The target is a DUF5069 domain-containing protein from a Poribacteria bacterium.

Target sequence: MALDWKPRGRDLVMGDIPWLPRITDKARATISGVIGDYFYPCPADKAFLQRHGISAEQFTQLVKDNPTDEQMAEAVSKIIAAKS

Starting antibody Fv, numbered sequentially along each chain: VH: EVQLQESGPSLVKPSQTLSLTCSVTGDSITSDYWSWIRKFPGNKLEYMGYILPGGSTNYHPSLKSRISITRDTSKNQHYLQLSSVTTEDTATYYCANQLEGYWGEGTLVTVSA VL: DIVLTQSPATLSVTPGDSVSLSCRASQSVADDLHWYQQKSHESPRLLIKYASTSMSGIPSRFSGSGSGTDFTLSINSVETEDFGMYFCQQLKTDHFTFGGGTKLEIK

Predicted structure:
Amino acid sequence: MALDWKPRGRDLVMGDIPWLPRITDKARATISGVIGDYFYPCPADKAFLQRHGISAEQFTQLVKDNPTDEQMAEAVSKIIAAKS
Amino acid sequence: EVQLQESGPSLVKPSQTLSLTCSVTGDSITSDYWSWIRKFPGNKLEYMGYILPGGSTNYHPSLKSRISITRDTSKNQHYLQLSSVTTEDTATYYCANQLEGYWGEGTLVTVSA
Amino acid sequence: DIVLTQSPATLSVTPGDSVSLSCRASQSVADDLHWYQQKSHESPRLLIKYASTSMSGIPSRFSGSGSGTDFTLSINSVETEDFGMYFCQQLKTDHFTFGGGTKLEIK
Repeated sequence: MALDWKPRGRDLVMGDIPWLPRITDKARATISGVIGDYFYPCPADKAFLQRHGISAEQFTQLVKDNPTDEQMAEAVSKIIAAKS
Repeated sequence: EVQLQESGPSLVKPSQTLSLTCSVTGDSITSDYWSWIRKFPGNKLEYMGYILPGGSTNYHPSLKSRISITRDTSKNQHYLQLSSVTTEDTATYYCANQLEGYWGEGTLVTVSA
Repeated sequence: DIVLTQSPATLSVTPGDSVSLSCRASQSVADDLHWYQQKSHESPRLLIKYASTSMSGIPSRFSGSGSGTDFTLSINSVETEDFGMYFCQQLKTDHFTFGGGTKLEIK
């Protein structure tokens, strides 16, 4: 049962990575089947992913492998750093 | 300050390809997605498609067989091509970044024999 | 495609009146709805993003409310510069759609 779930705000950051809290919440909700009226990946999510060279499939797997926000931030930061 | 400006021919003959350029200053076209929208006579707005930071595109299904959006990142420009135009394609064409609310001035393209 | 229905199509008012413009979606768009103003011979101007967040520089008399399928743009004490077209747009899915617009005109 969804309990009035919604993703975190669009202006938040994790690990100094903007948008990451919002897209992570939506990916988690998609995996759990509770995303409701929200859409993953929306156009803004796709732009975030392409900006960092991450596919939606890769991101979903990262969310499965990294259940905490700290783990997610570390994992995504490593990917961004590896591509710089 | 981000600015967008459309350019291209204002008159196109039926069956030809409509080709427009969007020139962007003040931001990189690889930082976000960028859209083409048109406004028909009678004030109807229609989303046409967008291009993502990695270069992939998304097109409205009604235009998919006729539309192409490409870019030149060294010039910071996007390009719209719409093939096989008819008089029903007469419209003002805009490029835009809809997340940030930046729109070009628009360019009227008339399709007429 | 998600259909956005704006009403009324035309709204005739005297400067100083307060008005509400309606946008209804054929299915929920959550809060992924923008409001634009377009005056004659101008490009659309983004007034309200994501249902209720006013853009920088937009007069405080403009406000947005709603979520899901039912959205309202309110203009408190219309000024002469406010006359023109108003459009809503959904950005939930890749196939963005616009409402048919409301024309705000002087009575």

All structures and binding changes here are computational predictions, not measurements.

## Candidate 1: VL 31 and 50

With VL Asp31→Thr and VL Tyr50→Phe, the antibody is predicted to bind far worse than the starting design. Originally, the aspartate forms a salt bridge with target Arg10 and the tyrosine rests against the same arginine. Losing the charge pair is a plausible cause, but the variant cannot be placed reliably, so its contacts are unknown.

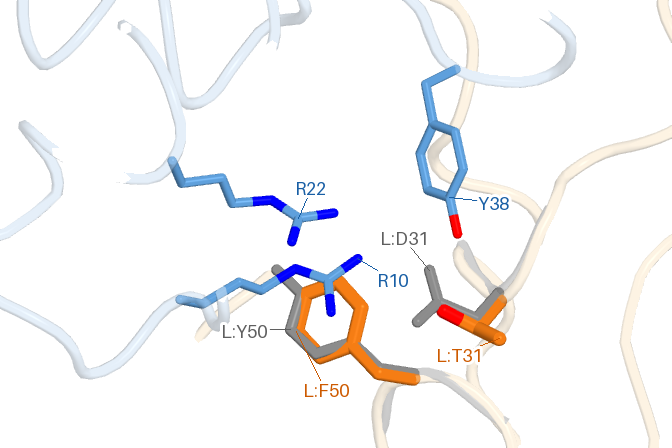
VL Asp31→Thr and Tyr50→Phe, overlaid on the earlier pose near target Arg10, Arg22 and Tyr38, with old side chains gray, new ones orange and target residues blue. Throughout, dashed lines are the polar contacts of just the one model drawn; the text follows the consensus of the predictions, so the two can differ.

## Candidate 2: VL 93 and 94

For VL Thr93→His with VL Asp94→Asn, predicted affinity drops sharply. The threonine lies against target Phe39, and the aspartate pairs with target Lys46. Neutral asparagine cannot keep that salt bridge, which may matter, though the new binding geometry is uncertain. The starting design stays.

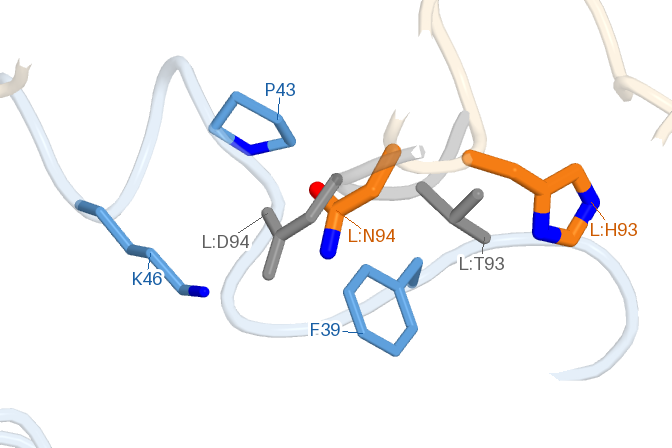
VL Thr93→His and Asp94→Asn beside target Phe39, Pro43 and Lys46.

## Candidate 3: VH 56 and VL 32

Modelled binding after VH Ser56→Asp and VL Asp32→Tyr is stronger. VL 32 gives up a salt bridge to target Arg10, but its new ring sits against target Tyr38 and Cys42, and it hydrogen-bonds to target Lys26 and the Phe39 backbone. VH Asp56 keeps serine's hydrogen bond to target Gln50 and adds packing there.

Elsewhere, VH Pro53 reaches target Arg51, while VL Thr93 leaves target Phe39. Tyrosine's combination of a broad ring and a polar tip looks like the main gain, although the mutations are not tested separately. Both carry forward.

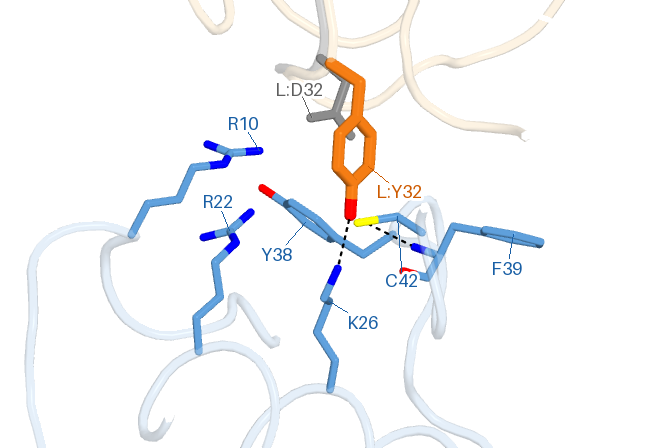
VL Asp32→Tyr among target Arg10, Arg22, Lys26, Tyr38, Phe39 and Cys42.

## Candidate 4: VH 58 and VL 30

Next to the best design so far, the variant with VH Asn58→Asp and VL Ala30→His is predicted to bind far worse. VH 58 makes no lasting contact in either form. Histidine keeps alanine's packing against target Asp37 and Tyr38 and adds a hydrogen bond to the latter. However, VH Tyr50 leaves target Pro43, and VL Asp31 loses a salt bridge to target Arg22. The larger side chain may shift how the antibody sits.

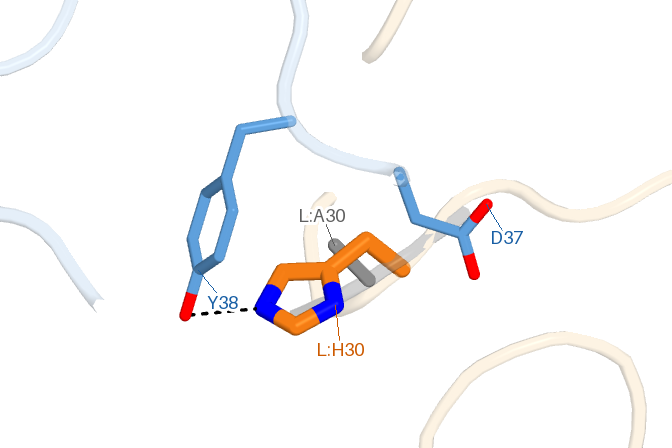
VL Ala30→His beside target Asp37 and Tyr38.

## Candidate 5: VL 91 and 93

With VL Leu91→Ala and VL Thr93→Ser, computed affinity declines steeply. Both positions only graze target Pro43, before and after, and VH Pro53 loses contact with target Arg51. That hardly explains so large a drop. Perhaps the larger side chains support their own loop.

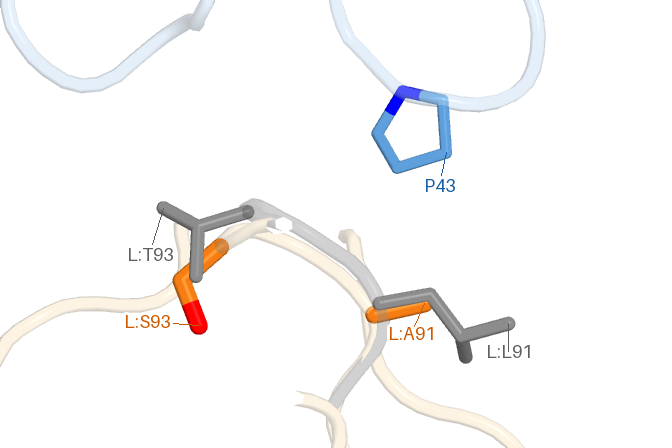
VL Leu91→Ala and Thr93→Ser near target Pro43.

## Candidate 6: VH 54 and VL 50

Binding after VH Gly54→His and VL Tyr50→Asp is expected to be weaker. Histidine adds packing against target Gln50 and a hydrogen bond to its backbone. VL Asp50 replaces ring packing with a salt bridge to target Arg10, but VL Asp31 loses its own bridge to that arginine. The charge pair thus seems merely to move, and new contacts elsewhere, including VH Tyr33 against target Ala44, do not rescue the design.

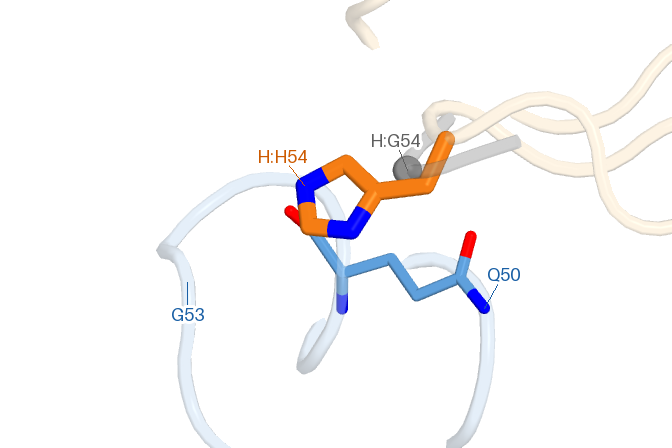
VH Gly54→His beside target Gln50 and Gly53.

## Candidate 7: VH 58 and VL 50

The variant with VH Asn58→His and VL Tyr50→Trp is predicted to bind better than the best design so far. Histidine brushes target Lys46, where asparagine had no stable contact. Tryptophan lies against target Arg10 as tyrosine did, and its larger ring system may better suit arginine's flat, positive end. Either mutation could be responsible, and both are kept.

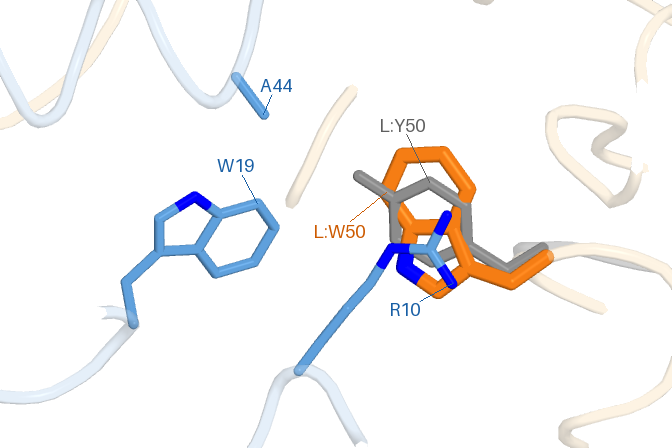
VL Tyr50→Trp with target Arg10, Trp19 and Ala44.

## Candidate 8: VH 33

For VH Tyr33→Leu, predicted affinity improves. Both side chains sit against target Pro43, so the contacts alone do not explain the gain. Leucine may fit the nonpolar proline ring more comfortably. This time the effect belongs to a single mutation, which carries forward.

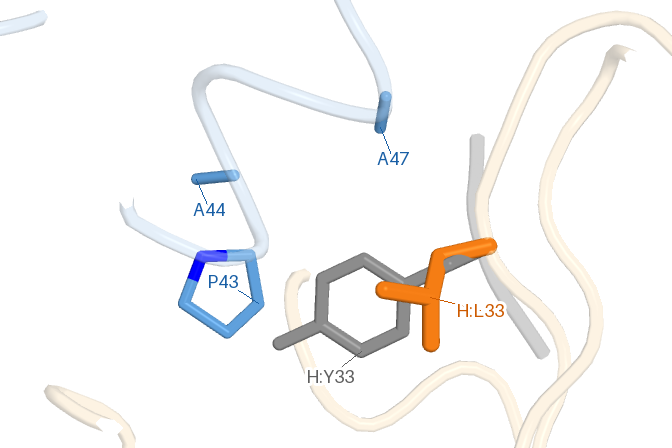
VH Tyr33→Leu beside target Pro43, Ala44 and Ala47.

## Candidate 9: VL 30 and 96

Modelled binding after VL Ala30→Gly and VL Phe96→Tyr is much weaker. Without alanine's methyl group, VL 30 stops packing against target Asp37 and Tyr38 and only skims the aspartate. VL Ser28 also loses its packing there. VL 96 still meets target Pro43, so the glycine is the more visible suspect, though tyrosine's added hydroxyl could contribute.

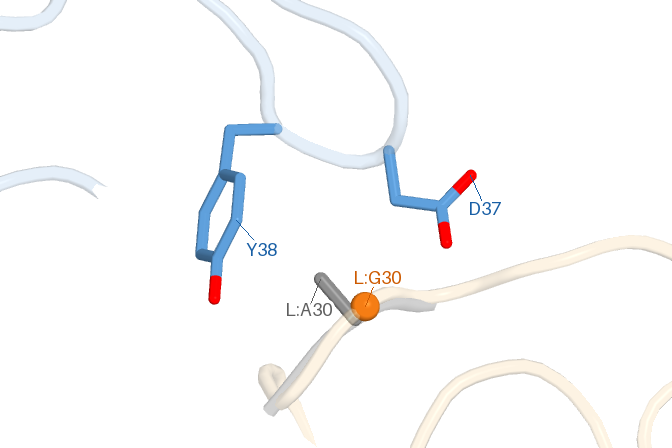
VL Ala30→Gly beside target Asp37 and Tyr38.

## Candidate 10: VH 54 and VL 32

Compared with the best design so far, VH Gly54→Ile with VL Tyr32→Gln is predicted to bind far worse. Isoleucine keeps the backbone hydrogen bond to target Gln50 and gains packing there as VH Asp56 loses it. Glutamine makes only glancing contact with target Arg10, Asp37 and Tyr38. It reproduces neither the tyrosine's packing nor its hydrogen bonds, which is probably the larger cost.

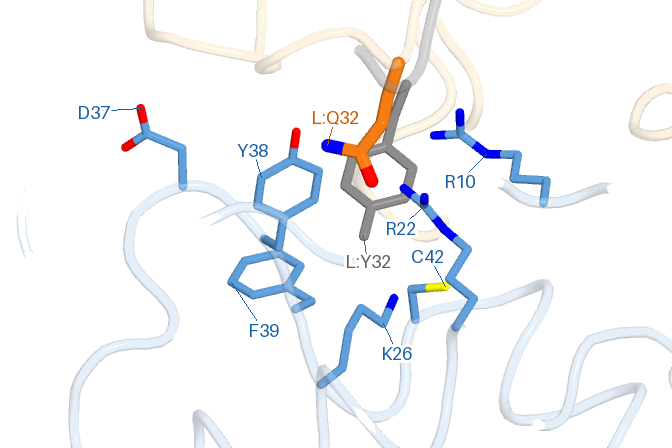
VL Tyr32→Gln among target Arg10, Arg22, Lys26, Asp37, Tyr38, Phe39 and Cys42.

## Candidate 11: VH 52 and VL 91

With VH Leu52→Ser and VL Leu91→Met, computed affinity declines. VH Leu52 spans Lys46, Ala47 and Gln50 on a target helix, whereas serine offers only a hydrogen bond to that glutamine. VL 91 stays at the fringe of target Pro43. Packing shifts elsewhere, with gains and losses, but apparently nothing makes up for leucine's coverage of the helix.

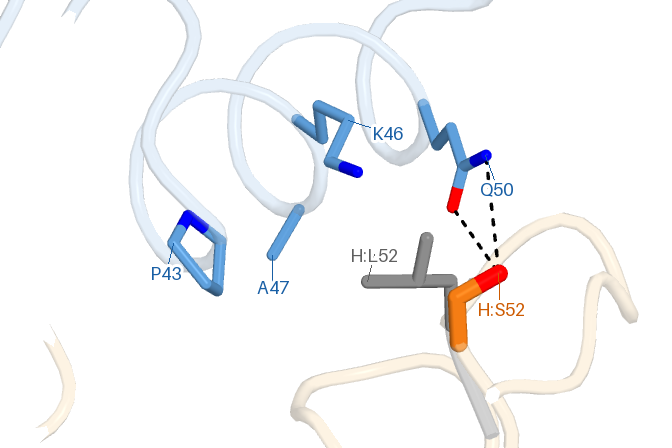
VH Leu52→Ser with target Pro43, Lys46, Ala47 and Gln50.

## Candidate 12: VH 53 and VL 30

Binding after VH Pro53→Gln and VL Ala30→Asn is predicted to weaken. Proline nestles against target Ala47, Gln50 and Arg51, while glutamine scarcely reaches the last two. Asparagine retains alanine's packing and adds a hydrogen bond to target Asp37.

New polar contacts form, including a salt bridge from VH Asp32 to target Arg51. Yet VH Tyr50 again leaves target Pro43 and VL Asp31 leaves target Arg22, as in candidate 4. Extra polar contacts seem a poor exchange for the original fit.

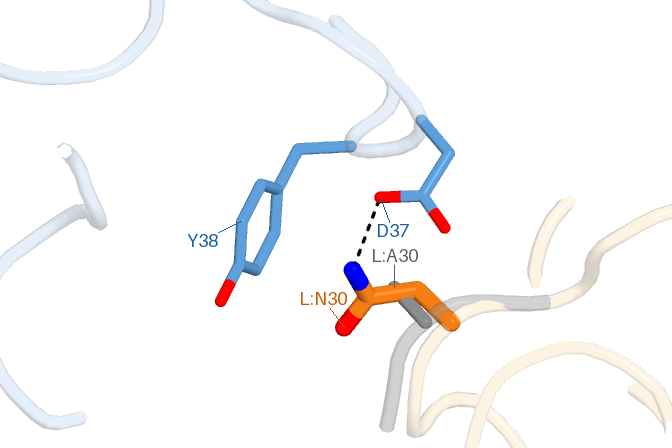
VL Ala30→Asn beside target Asp37 and Tyr38.

## Candidate 13: VL 50 and 96

The variant with VL Trp50→Asp and VL Phe96→Trp is expected to bind worse than the best design so far. VL 96 stays against target Pro43. The aspartate keeps contact with target Arg10 and forms a salt bridge, but once more VL Asp31 loses its own. Even with a new bridge from VL Lys49 to target Asp11, this hints that a ring at VL 50 complements VL Asp31 better than a competing acid does.

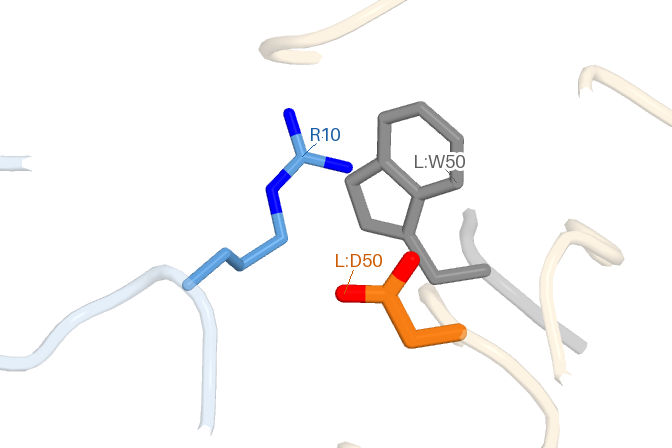
VL Trp50→Asp beside target Arg10.

## Candidate 14: VL 28

For VL Ser28→Thr, predicted affinity holds roughly steady. Both residues carry a hydroxyl, and both touch and hydrogen-bond to target Asp37. The extra methyl group brings no evident benefit, so serine stays.

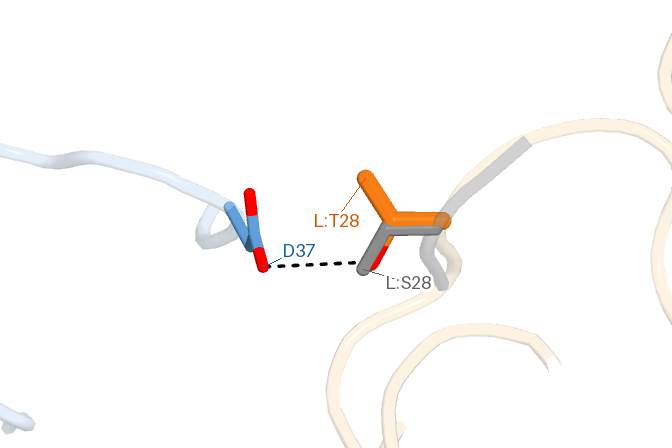
VL Ser28→Thr beside target Asp37.

## Candidate 15: VL 93

Computed binding after VL Thr93→Gly is much weaker. Either residue only brushes target Pro43, and the loss of VH Asp56 packing against target Gln50 explains little. Glycine may make the loop too flexible. A structural role for threonine would also fit the earlier declines with histidine and serine here, though those came with other mutations.

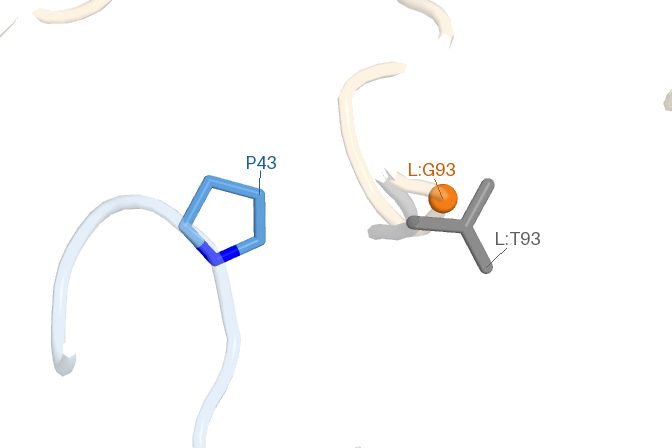
VL Thr93→Gly near target Pro43.

## Candidate 16: VH 31 and 54

Next to the best design so far, VH Ser31→Thr with VH Gly54→Lys is predicted to bind about equally well. Their backbone hydrogen bonds, to target Arg51 and Gln50 respectively, survive the change of side chains. Each adds packing against its partner, while VH Asp56 loses packing against the glutamine. The changes may cancel, and neither is kept.

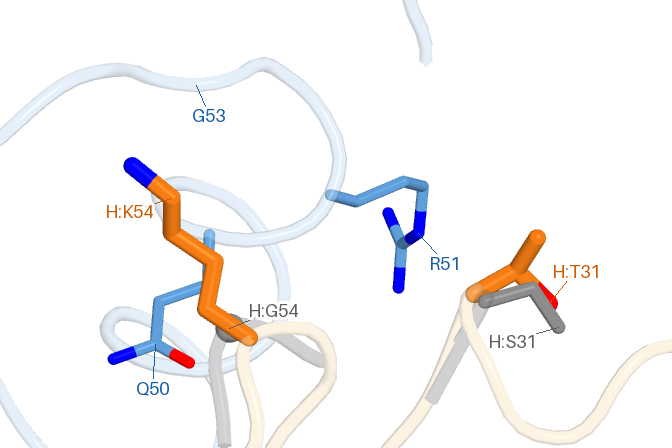
VH Ser31→Thr and Gly54→Lys with target Gln50, Arg51 and Gly53.

## Candidate 17: VL 30 and 32

With VL Ala30→Thr and VL Tyr32→Leu, modelled affinity falls sharply. Threonine preserves the packing against target Asp37 and Tyr38. Leucine, however, loses all of the tyrosine's interactions and just grazes target Arg10. Alongside the glutamine result, this suggests that neither polarity nor hydrophobicity alone is enough at VL 32.

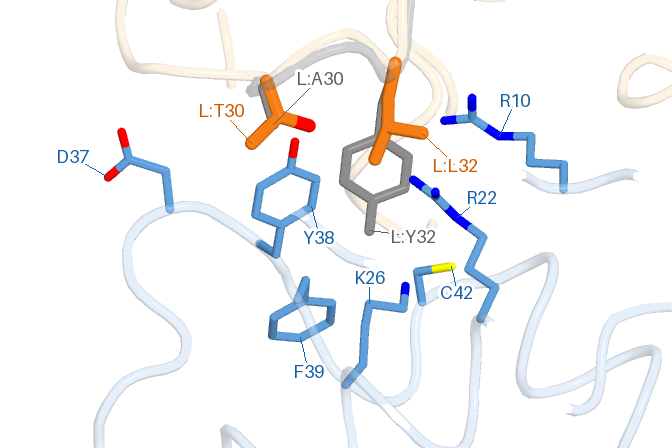
VL Ala30→Thr and Tyr32→Leu among target Arg10, Arg22, Lys26, Asp37, Tyr38, Phe39 and Cys42.

## Candidate 18: VH 54 and 99

Predicted binding after VH Gly54→Pro and VH Leu99→Phe is weaker. Proline touches target Gln50 but loses the backbone hydrogen bond, consistent with its lack of an amide hydrogen. Phenylalanine keeps leucine's contact with target Ala44 and extends to Pro43. Meanwhile, VH Tyr50 leaves that proline, and VH Pro53 leaves target Ala47 and Gln50. Either mutation could be unsettling this packing.

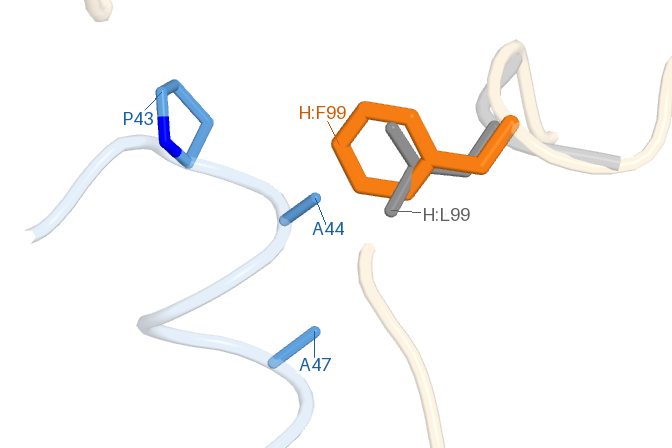
VH Leu99→Phe beside target Pro43, Ala44 and Ala47.

## The resulting design

Candidate 8 is the best overall, with far stronger predicted binding than the start. It carries VH Tyr33→Leu, Ser56→Asp and Asn58→His, plus VL Asp32→Tyr and Tyr50→Trp.

Final sequence: VH: EVQLQESGPSLVKPSQTLSLTCSVTGDSITSDLWSWIRKFPGNKLEYMGYILPGGDTHYHPSLKSRISITRDTSKNQHYLQLSSVTTEDTATYYCANQLEGYWGEGTLVTVSA VL: DIVLTQSPATLSVTPGDSVSLSCRASQSVADYLHWYQQKSHESPRLLIKWASTSMSGIPSRFSGSGSGTDFTLSINSVETEDFGMYFCQQLKTDHFTFGGGTKLEIK

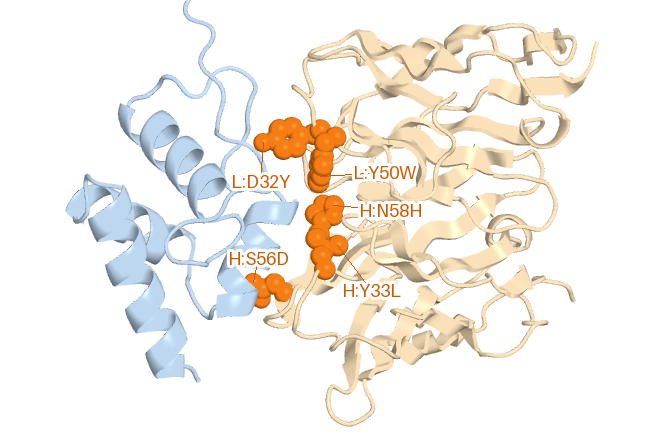
The final complex, with the target pale blue, the binder pale orange and side chains that differ from the start as orange spheres.

## What this target wants

On VL, the predictions favor tyrosine at 32, where it packs against target Tyr38 and Cys42 and hydrogen-bonds to target Lys26 and the Phe39 backbone. They favor a large aromatic at VL 50 against target Arg10, an acid at VL 31 for target Arg10 and Arg22, and another at VL 94 for target Lys46. Around target Asp37, alanine suits VL 30, and serine or threonine suits VL 28.

On VH, they favor compact nonpolar side chains: Leu33 against target Pro43, Leu99 against target Ala44, and Leu52 and Pro53 along the target helix. VH Asp56 and the backbone of VH 54 supply hydrogen bonds to target Gln50.

The predictions discourage replacing VL Tyr32, removing those acids, putting an acid at VL 50, shrinking VH Leu52, or placing proline at VH 54 or glycine at VL 30. These lessons come from paired mutations, so they remain inferences. Glycine at VL 93 is costly on its own, a reminder that a residue can matter greatly to predicted binding while hardly touching the target.